The target is a nuclear transport factor 2 family protein from Bacillales, possibly a single domain of it.

Target sequence: MENITDSFHWSIIGKKSIQGKEKFVENLKQMKNSKVTELNIRNIITHGNTGSVNGTIILGNKKSYAFCDVYNFTSASKKSKIKELTSYVIEIS

Starting nanobody, numbered sequentially along the chain: DVQLVESGGGLVQAGGSLRLSCAASGFTFSSYAMYWGRQAPGKGREWVSGIDDDGSVKAYASSVKGRFTISRDNAKNTLYLQMNNLKPEDTALYYCVKSDTPGPYLPPLFNYGEYWGQGTQVTVSS

Modelled complex:
Amino acid sequence: MENITDSFHWSIIGKKSIQGKEKFVENLKQMKNSKVTELNIRNIITHGNTGSVNGTIILGNKKSYAFCDVYNFTSASKKSKIKELTSYVIEIS
Amino acid sequence: DVQLVESGGGLVQAGGSLRLSCAASGFTFSSYAMYWGRQAPGKGREWVSGIDDDGSVKAYASSVKGRFTISRDNAKNTLYLQMNNLKPEDTALYYCVKSDTPGPYLPPLFNYGEYWGQGTQVTVSS
């Protein structure tokens, strides 16, 4: 919570858009309840106030997804917060 | 404030096993996701594994999947990394990281320096 801005915006491309810290927290709880059991991280890349993580997500029902998340931060410093997240998620099983 | 103290490193032959521990204090351990990172000589920092606040979601870098197992004991405020089938390329300083979010899905990439312990050295000889 303290690492995201109050006006935080989350775009899940082709699916939905979530605005604000409160709705983001609600959606994180739903993701935890929706049976993500394993994350496999391939790359973590940062440059300036942008970061990206890609990999795969495995659900309890064994469905798997490839993902790429792009973060935008308020600055490149330790006090920086995430102001925007863009997610690309593709089912692969 | 936040303190993270790693232990359990050492010298081990290839194919061997080690179990790392991270003792945490200065925050409500059970409310935060935790990560293991490592840094080999002359290389950048590498994220290794993560675990959410209650331990139900575990995440692994592709380079360690199937060999390393992350776990936590929230009653003891301790994070663990079981490392099996160790390889010379696993040689690094290993450190634990406190996440500022409750889940392992959103790693706090830019905050590593503030929440890192001193680390524990793992050296794998052939």
């Amino acid at each position: 919570m303290e690492n995201i801005t109050d006006s935080f915006h989350w775009s899940i491309i082709g699916k939905k858009s979530i605005q604000g810290k409160e709705k983001f927290v609600e959606n994180l709880k739903q993701m935890k309840n929706s049976k993500v059991t394993e994350l496999n991280i391939r790359n973590i890349i940062t440059h300036g106030n942008t970061g990206s993580v890609n990999g795969t997500i495995i659900l309890g029902n064994k469905k798997s997804y490839a993902f790429c998340d792009v973060y935008n931060f308020t600055s490149a410093s330790k006090k920086s917060k995430i102001k925007e997240l863009t997610s690309y998620v593709i089912e692969i099983s | 404030d936040v303190q993270l103290v790693e232990s359990g490193g050492g010298l081990v032959q290839a194919g061997g096993s080690l179990r790392l521990s991270c003792a945490a204090s200065g925050f409500t351990f059970s409310s935060y996701a935790m990560y293991w990172g490592r840094q080999a000589p002359g290389k950048g920092r590498e994220w290794v594994s993560g675990i959410d606040d209650d331990g139900s979601v575990k995440a692994y870098a592709s380079s360690v999947k199937g060999r390393f197992t992350i776990s936590r004991d929230n009653a003891k405020n301790t994070l663990y990394l079981q490392m099996n089938n160790l390889k010379p390329e696993d040689t690094a300083l290993y450190y634990c990281v406190k996440s500022d979010t409750p889940g392992p899905y959103l790693p706090p990439l830019f905050n590593y320096g503030e929440y890192w312990g001193q680390g524990t050295q793992v050296t794998v000889s052939s």

All structures and changes in binding described here come from computation, not experiment.

## Design 1: Val57Thr

With Val57Thr in the nanobody's CDR2, predicted binding is essentially unchanged. The swap replaces a methyl group with a hydroxyl, but neither version settles into a reliable position on the target, so its contacts cannot be judged. The starting sequence remains the parent, the best design so far.

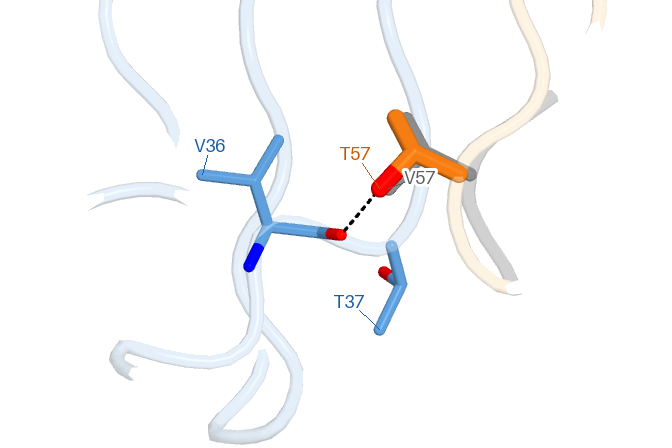
Val57Thr with target Val36 and Thr37, showing the old side chain in gray, the new one in orange and target residues in blue. Only one of the repeated predictions is pictured each time, with dashes for its possible hydrogen bonds; only those that persist from model to model count as bonds in the text.

## Design 2: Ala59Ile and Phe110Asn

Combining Ala59Ile in CDR2 with Phe110Asn in CDR3 is predicted to impair binding. One side chain grows and the other trades an aromatic ring for an amide. The binder's placement is still uncertain, so no contact explains the loss, and both swaps are dropped.

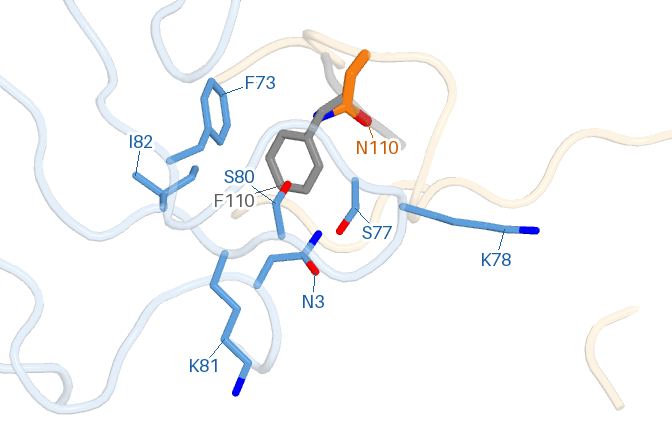
Phe110Asn with target Asn3, Phe73, Lys78 and Ile82.

## Design 3: Leu109Val and Phe110Tyr

The CDR3 swaps Leu109Val and Phe110Tyr leave the design about level with the parent in the prediction. Both are conservative, and together they still yield no dependable model of the complex. The parent stays.

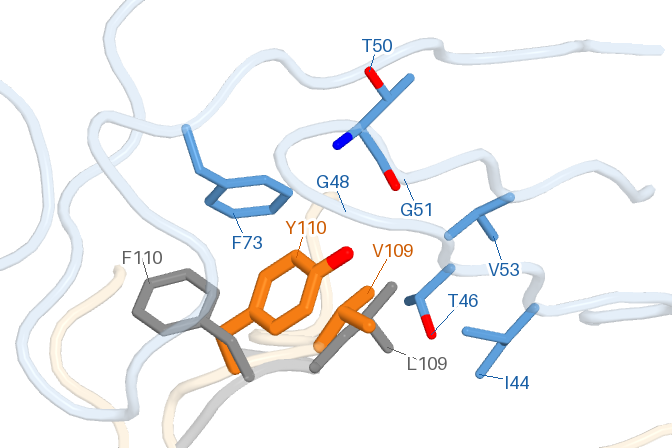
Leu109Val and Phe110Tyr with target Ile44, Thr46, Val53 and Phe73.

## Design 4: Pro108Gly and Tyr112Arg

With Pro108Gly and Tyr112Arg in CDR3, the modelled interface improves greatly. The nanobody now takes up a defined position. Its Arg112 lies against target Phe73 and Lys78 and hydrogen-bonds to Ser80 and the backbone of Ser77. Arginine's long reach and hydrogen-bond donors plausibly suit this polar loop.

Gly108 makes no consistent contact, though removing proline may let CDR3 bend into place. The swaps cannot be credited separately, and both pass into the new parent.

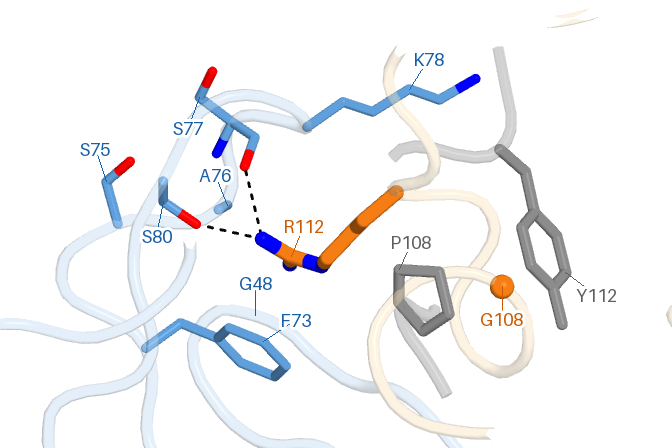
Pro108Gly and Tyr112Arg with target Phe73, Ser77, Lys78 and Ser80.

## Design 5: Tyr105Glu and Leu106Val

The design carrying Tyr105Glu and Leu106Val in CDR3 is expected to be a weaker binder. Glu105 keeps the tyrosine's contact with target Leu39 and adds a backbone hydrogen bond to target Tyr71. Val106 still meets Tyr71 but no longer reaches target Phe24, as leucine does.

Binder Pro107 gains target Val53, while binder Phe110 and Arg112 lose some packing. A charge and a shorter side chain probably fit this hydrophobic surface poorly, though either could be responsible. Neither is kept.

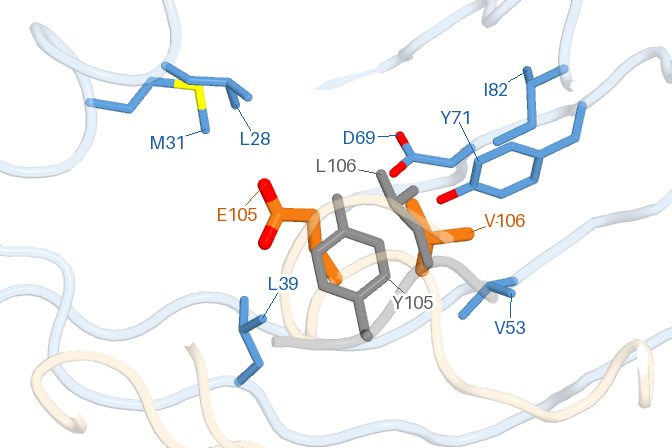
Tyr105Glu and Leu106Val with target Leu28, Met31, Leu39 and Tyr71.

## Design 6: Ala59Phe and Leu109Tyr

Ala59Phe in CDR2 and Leu109Tyr in CDR3 put this design far behind in the prediction. In the parent, Ala59 rests on target Leu39, and Leu109 sits against target Ile41, Ile44 and Val53. With aromatic rings at both positions, the binder no longer has a well-defined placement. Crowding at either site is a plausible cause, and the pair is discarded.

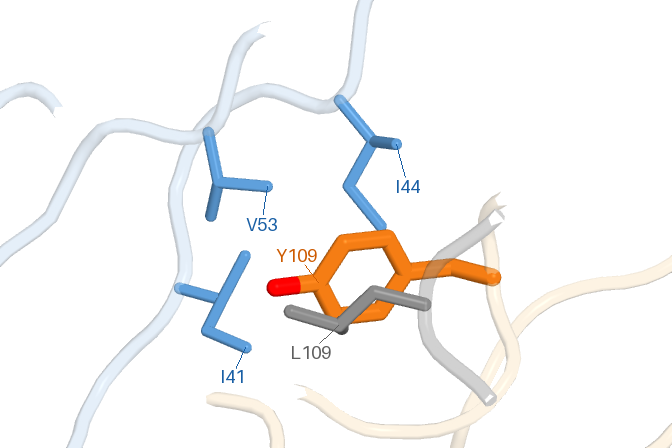
Leu109Tyr with target Ile41, Ile44 and Val53.

## Design 7: Gly103Phe and Pro104Leu

Predicted binding is improved by Gly103Phe and Pro104Leu in CDR3. Where glycine has no lasting contact, Phe103 packs against target Met1 and the helix residues Leu28 and Lys32. Leu104, like the proline, only grazes target Leu39.

Elsewhere, binder Tyr105 gains target Leu28, binder Leu106 gains target Ile82, and framework Lys65 forms a salt bridge with target Glu38. Binder Phe110 loses target Ile44, Thr46 and Gly51. Covering the helix with a ring is an appealing explanation, but the loop also loses a rigid proline, and neither swap is isolated. This design becomes the parent.

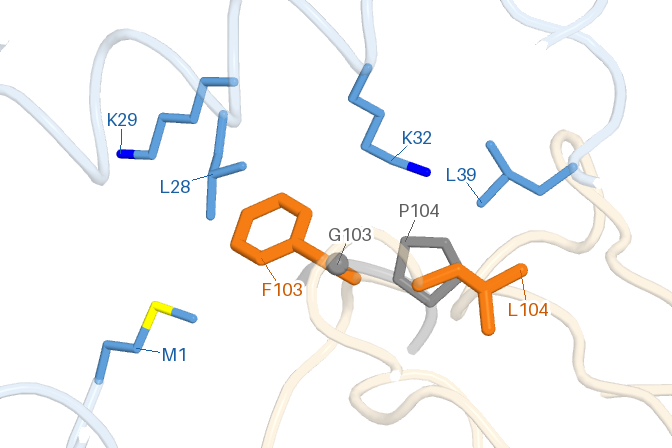
Gly103Phe and Pro104Leu with target Met1, Leu28, Lys32 and Leu39.

## Design 8: Leu109Asn and Arg112His

When Leu109Asn and Arg112His enter CDR3, the modelled interface deteriorates sharply. Leu109 in this parent lies against target Asn3 and Ile82, and asparagine keeps those contacts with a more polar side chain. His112 merely brushes target Asn3, giving up the arginine's packing on Phe73 and its hydrogen bonds to Ser77 and Ser80. Histidine seems too short to hold that loop, although Asn109 may share the blame. Both swaps are dropped.

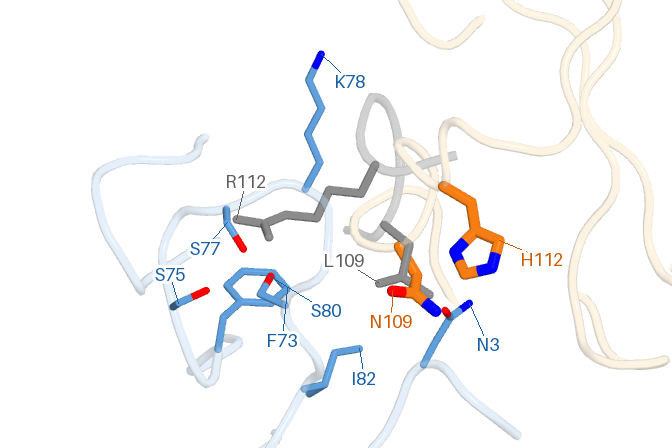
Leu109Asn and Arg112His with target Asn3, Phe73, Ser77, Ser80 and Ile82.

## Design 9: Ser56Tyr

Ser56Tyr in CDR2 comes out behind in the prediction. Serine makes only glancing contact with target Lys32, Val36 and Thr37, and tyrosine does much the same with Lys35, Val36 and Thr37. The ring finds no substantial packing, but the contacts do not explain the decline. Ser56 stays.

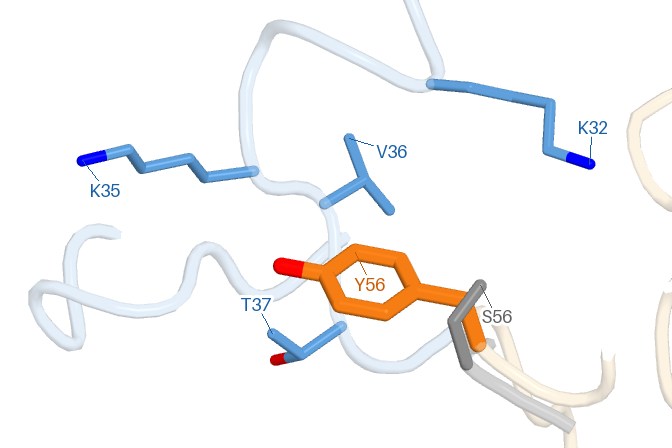
Ser56Tyr with target Lys32, Lys35, Val36 and Thr37.

## Design 10: Val57His

Val57His in CDR2 is predicted to impair binding severely. Valine lightly touches target Val36 and Thr37, whereas histidine packs against Lys32 and Val36. Next door, binder Lys58 loses its backbone hydrogen bonds to target Thr37 and Leu39, and binder Tyr60 comes off target Glu38.

The larger ring appears to pry CDR2 from the target strand with which it pairs. A new backbone bond between binder Gly113 and target Lys78 does not compensate, and Val57 is retained.

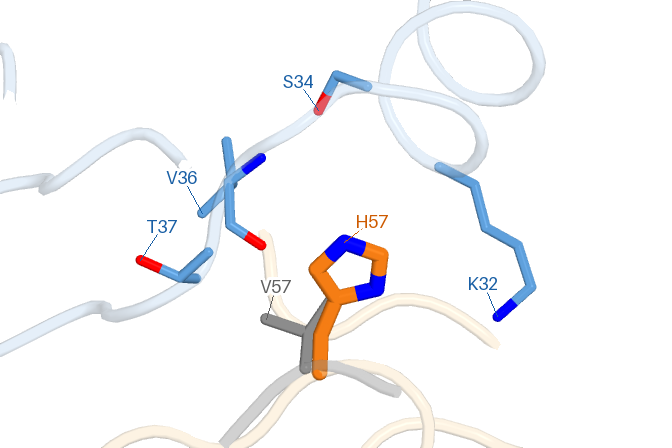
Val57His with target Lys32, Val36 and Thr37.

## Design 11: Asp54Tyr

With Asp54Tyr in CDR2, predicted binding is reduced. Aspartate forms a salt bridge with target Lys32, while tyrosine finds no regular partner. Binder Tyr105 also loses target Met31, and binder Leu106 loses Phe24 and Ile82. Binder Asp100 gains a hydrogen bond to target Asn3, and binder Arg112 gains packing on Lys78. The charge pair may help seat the binder against the helix, and Asp54 stays.

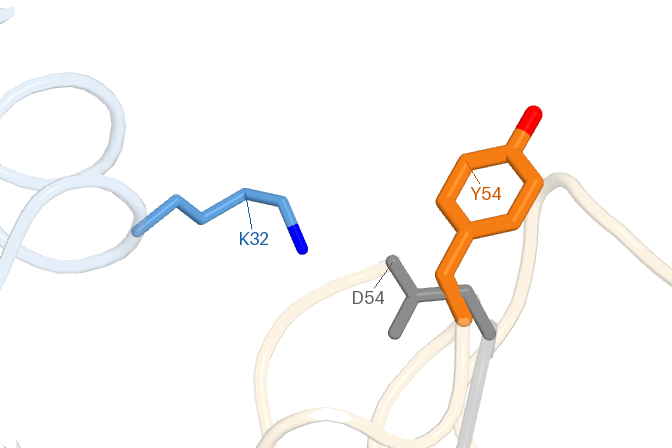
Asp54Tyr with target Lys32.

## Design 12: Pro107Ile

The Pro107Ile design, altered in CDR3, is expected to be a stronger binder. Proline contacts target Val53, whereas isoleucine packs against Ile41 and Ile44 on the target's sheet. A branched aliphatic side chain likely matches this hydrophobic patch better, even though binder Leu106 loses target Tyr71. The gain belongs to this swap alone, and it joins the parent.

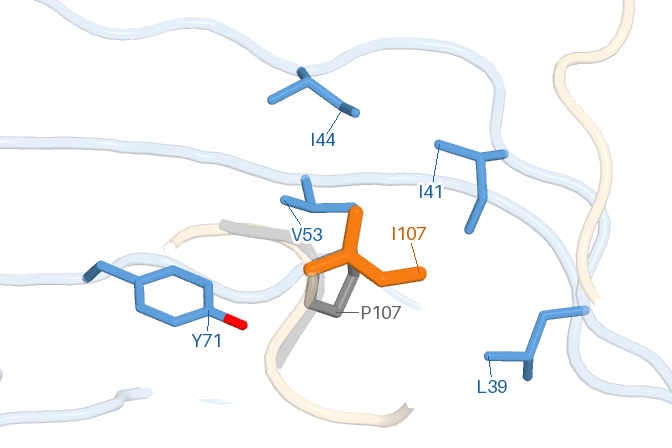
Pro107Ile with target Ile41, Ile44, Val53 and Tyr71.

## Design 13: Asp100Gly

Asp100Gly in CDR3 is predicted to impair binding. Both residues only skim target Asn3, so the direct contact says little. Farther away, binder Gly108 loses its backbone hydrogen bond to target Tyr71, and binder Arg45 comes close to the similarly charged target Lys78. Aspartate may help hold the loop in shape, and it is retained.

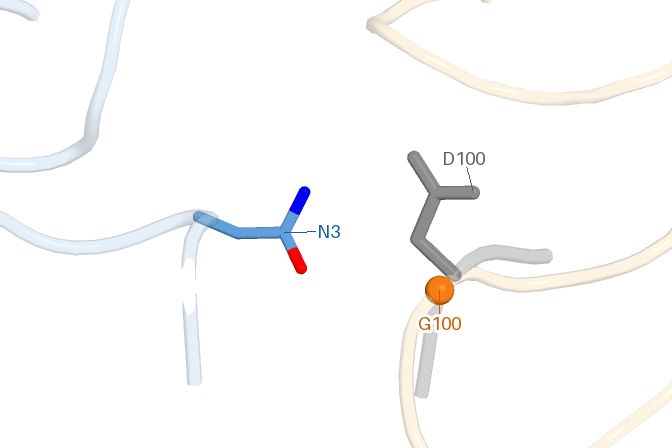
Asp100Gly with target Asn3.

## Design 14: Asp100Gly and Tyr105Arg

Pairing Asp100Gly with Tyr105Arg in CDR3 leaves the design far behind the parent in the prediction. Gly100 grazes target Glu2 and Asn3. Arg105 abandons the tyrosine's packing on target Leu28 and Met31 for a salt bridge with Asp69 and a backbone hydrogen bond to Tyr71.

Binder Lys98, Thr101 and Phe110 gain contacts, but binder Lys58, Tyr60 and Phe103 lose target Thr37, Glu38 and Lys29, respectively. The decline exceeds that with Asp100Gly alone, suggesting that the salt bridge is a poor substitute for aromatic packing. Neither swap is kept.

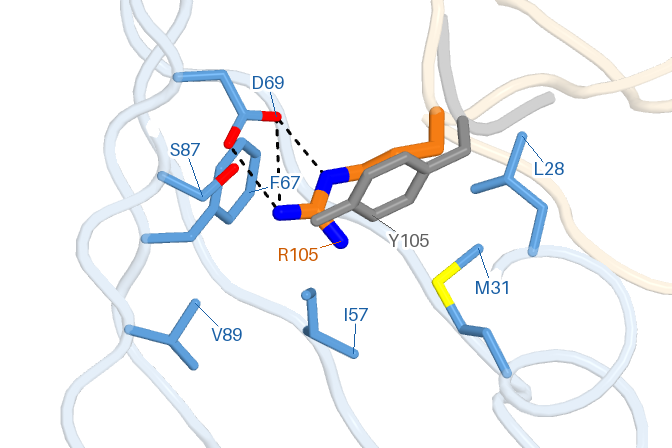
Tyr105Arg with target Leu28, Met31, Asp69 and Ser87.

## Design 15: Ser99Gly and Asp100Gly

With Ser99Gly and Asp100Gly in CDR3, predicted binding is greatly reduced. Position 99 has no persistent target contact in either form, and position 100 still just brushes target Asn3. Binder Phe103 loses target Lys29, which seems too little to explain the drop. Adjacent glycines may leave the loop too flexible, and the parent stands.

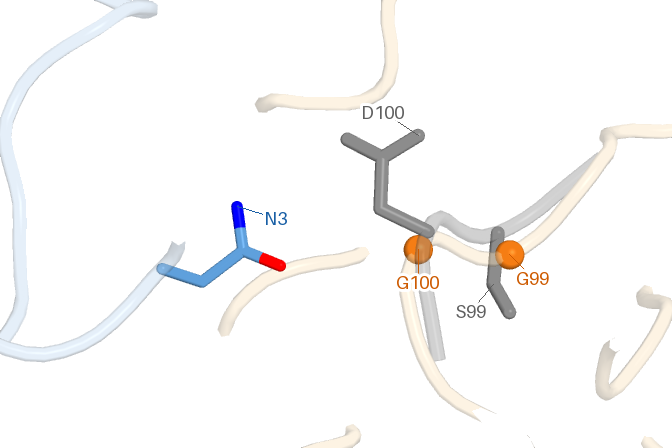
Ser99Gly and Asp100Gly with target Asn3.

## Design 16: Val57Thr and Tyr105Arg

Val57Thr in CDR2 plus Tyr105Arg in CDR3 gives what is expected to be a much weaker binder. Thr57 keeps the valine's packing on target Val36, adds Thr37 and hydrogen-bonds to the Val36 backbone. Arg105 again trades target Leu28 and Met31 for the Asp69 salt bridge and the Tyr71 backbone bond.

The arginine is the likelier cause, though threonine's neutral result in design 1 comes from a parent with no settled placement. Both swaps are set aside.

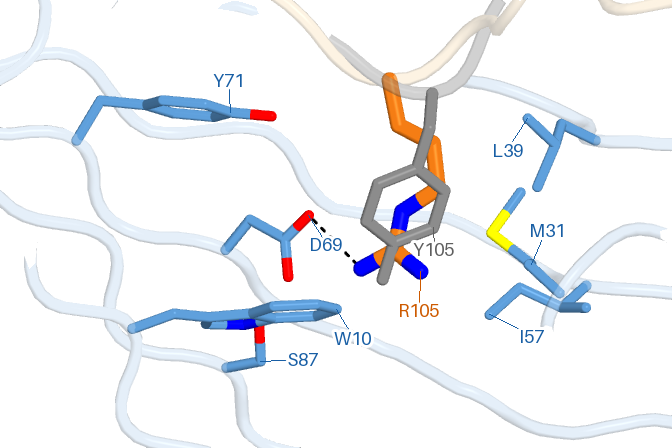
Tyr105Arg with target Trp10, Met31, Asp69 and Tyr71.

## Design 17: Pro102Gly and Tyr105Arg

The modelled interface deteriorates markedly with Pro102Gly and Tyr105Arg in CDR3. Neither residue at position 102 holds a target contact. Arg105 bonds to target Asp69, Tyr71 and now Ser87, but leaves Leu28 and Met31, and binder Lys65 loses its salt bridge with target Glu38. Arg105 is never tested alone, yet its polar bonds rescue none of the designs that carry it. The parent is kept.

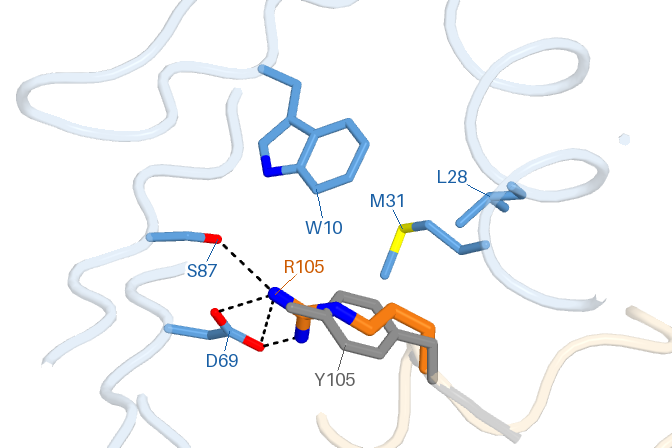
Tyr105Arg with target Trp10, Leu28, Met31, Asp69 and Ser87.

## Design 18: Asp100Gly and Pro102Gly

Together, Asp100Gly and Pro102Gly in CDR3 are predicted to impair binding heavily. Gly100 loses the faint contact with target Asn3, Gly102 just reaches target Met1, and the binder shifts position. Its Thr101, Phe103 and Tyr105 lose target Met1, Lys29 and Leu28, while its Leu104, Tyr105 and Ile107 pick up Phe24, Asn3 and Val53.

The decline again exceeds that with Asp100Gly alone, consistent with Pro102 bracing the loop. Neither glycine is carried forward.

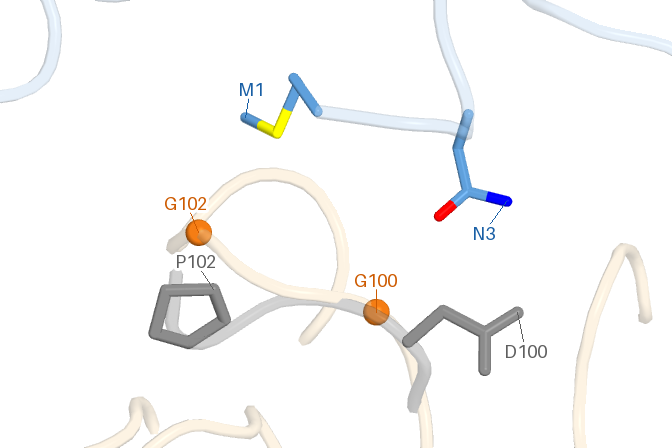
Asp100Gly and Pro102Gly with target Met1 and Asn3.

## Design 19: Asp52Asn and Arg112Gln

With Asp52Asn in CDR2 and Arg112Gln in CDR3, the prediction puts the design far behind. Asp52 forms a salt bridge with target Lys32, while Arg112 packs on target Phe73 and hydrogen-bonds to Ser80 and the backbones of Ser75 and Ser77. Neither neutral amide maintains a contact.

The binder moves, and its Asp54, Thr101 and Leu106 lose target Lys32, Met1 and Phe24. Both charged residues probably act as anchors, but their shares cannot be separated. The parent stays.

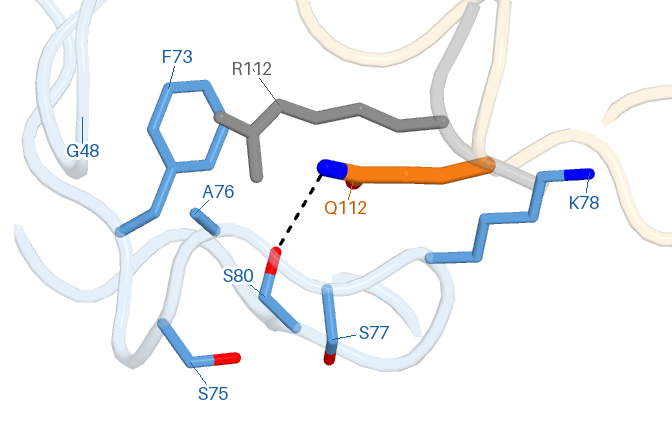
Arg112Gln with target Phe73, Ser75, Ser77 and Ser80.

## What the predictions favor

Design 12 is the best overall, carrying Gly103Phe, Pro104Leu, Pro107Ile, Pro108Gly and Tyr112Arg. Its interface is modelled with confidence, and its predicted binding is far better than that of the starting nanobody.

Final sequence: DVQLVESGGGLVQAGGSLRLSCAASGFTFSSYAMYWGRQAPGKGREWVSGIDDDGSVKAYASSVKGRFTISRDNAKNTLYLQMNNLKPEDTALYYCVKSDTPFLYLIGLFNRGEYWGQGTQVTVSS

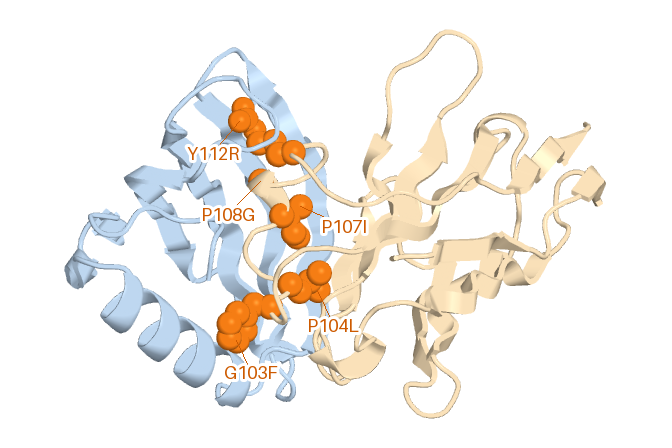
The final complex, with the target in pale blue, the binder in pale orange and side chains that differ from the start as orange spheres.

The predictions favor a hydrophobic CDR3 spanning the target's helix and sheet. Aromatic binder residues Phe103 and Tyr105 cover the helix around target Leu28, Lys29, Met31 and Lys32. Aliphatic side chains suit the neighboring positions: binder Leu104 meets target Leu39, Leu106 meets Phe24 and Ile82, and Leu109 meets Asn3 and Ile82. Binder Ile107 joins framework Trp47 on target Ile41 and Ile44, while binder Gly108 makes a backbone hydrogen bond to target Tyr71.

Around this core, the models favor arginine at binder position 112, reaching target Phe73 and the loop from Ser75 to Ser80, and aspartates at binder positions 52, 53 and 54, facing target Lys32. Binder Lys58, Tyr60 and Ser62 pair through their backbones with the target strand from Thr37 to Ile41, and binder Lys65 adds a salt bridge to target Glu38.

The predictions argue against bulky residues at binder positions 56, 57 and 59, charges at 105, shorter side chains at 112 and removal of the acids facing target Lys32, though several of these swaps are seen only in pairs. They also disfavor glycine at binder positions 99, 100 and 102, where the original residues have little contact with the target but may hold CDR3 in shape.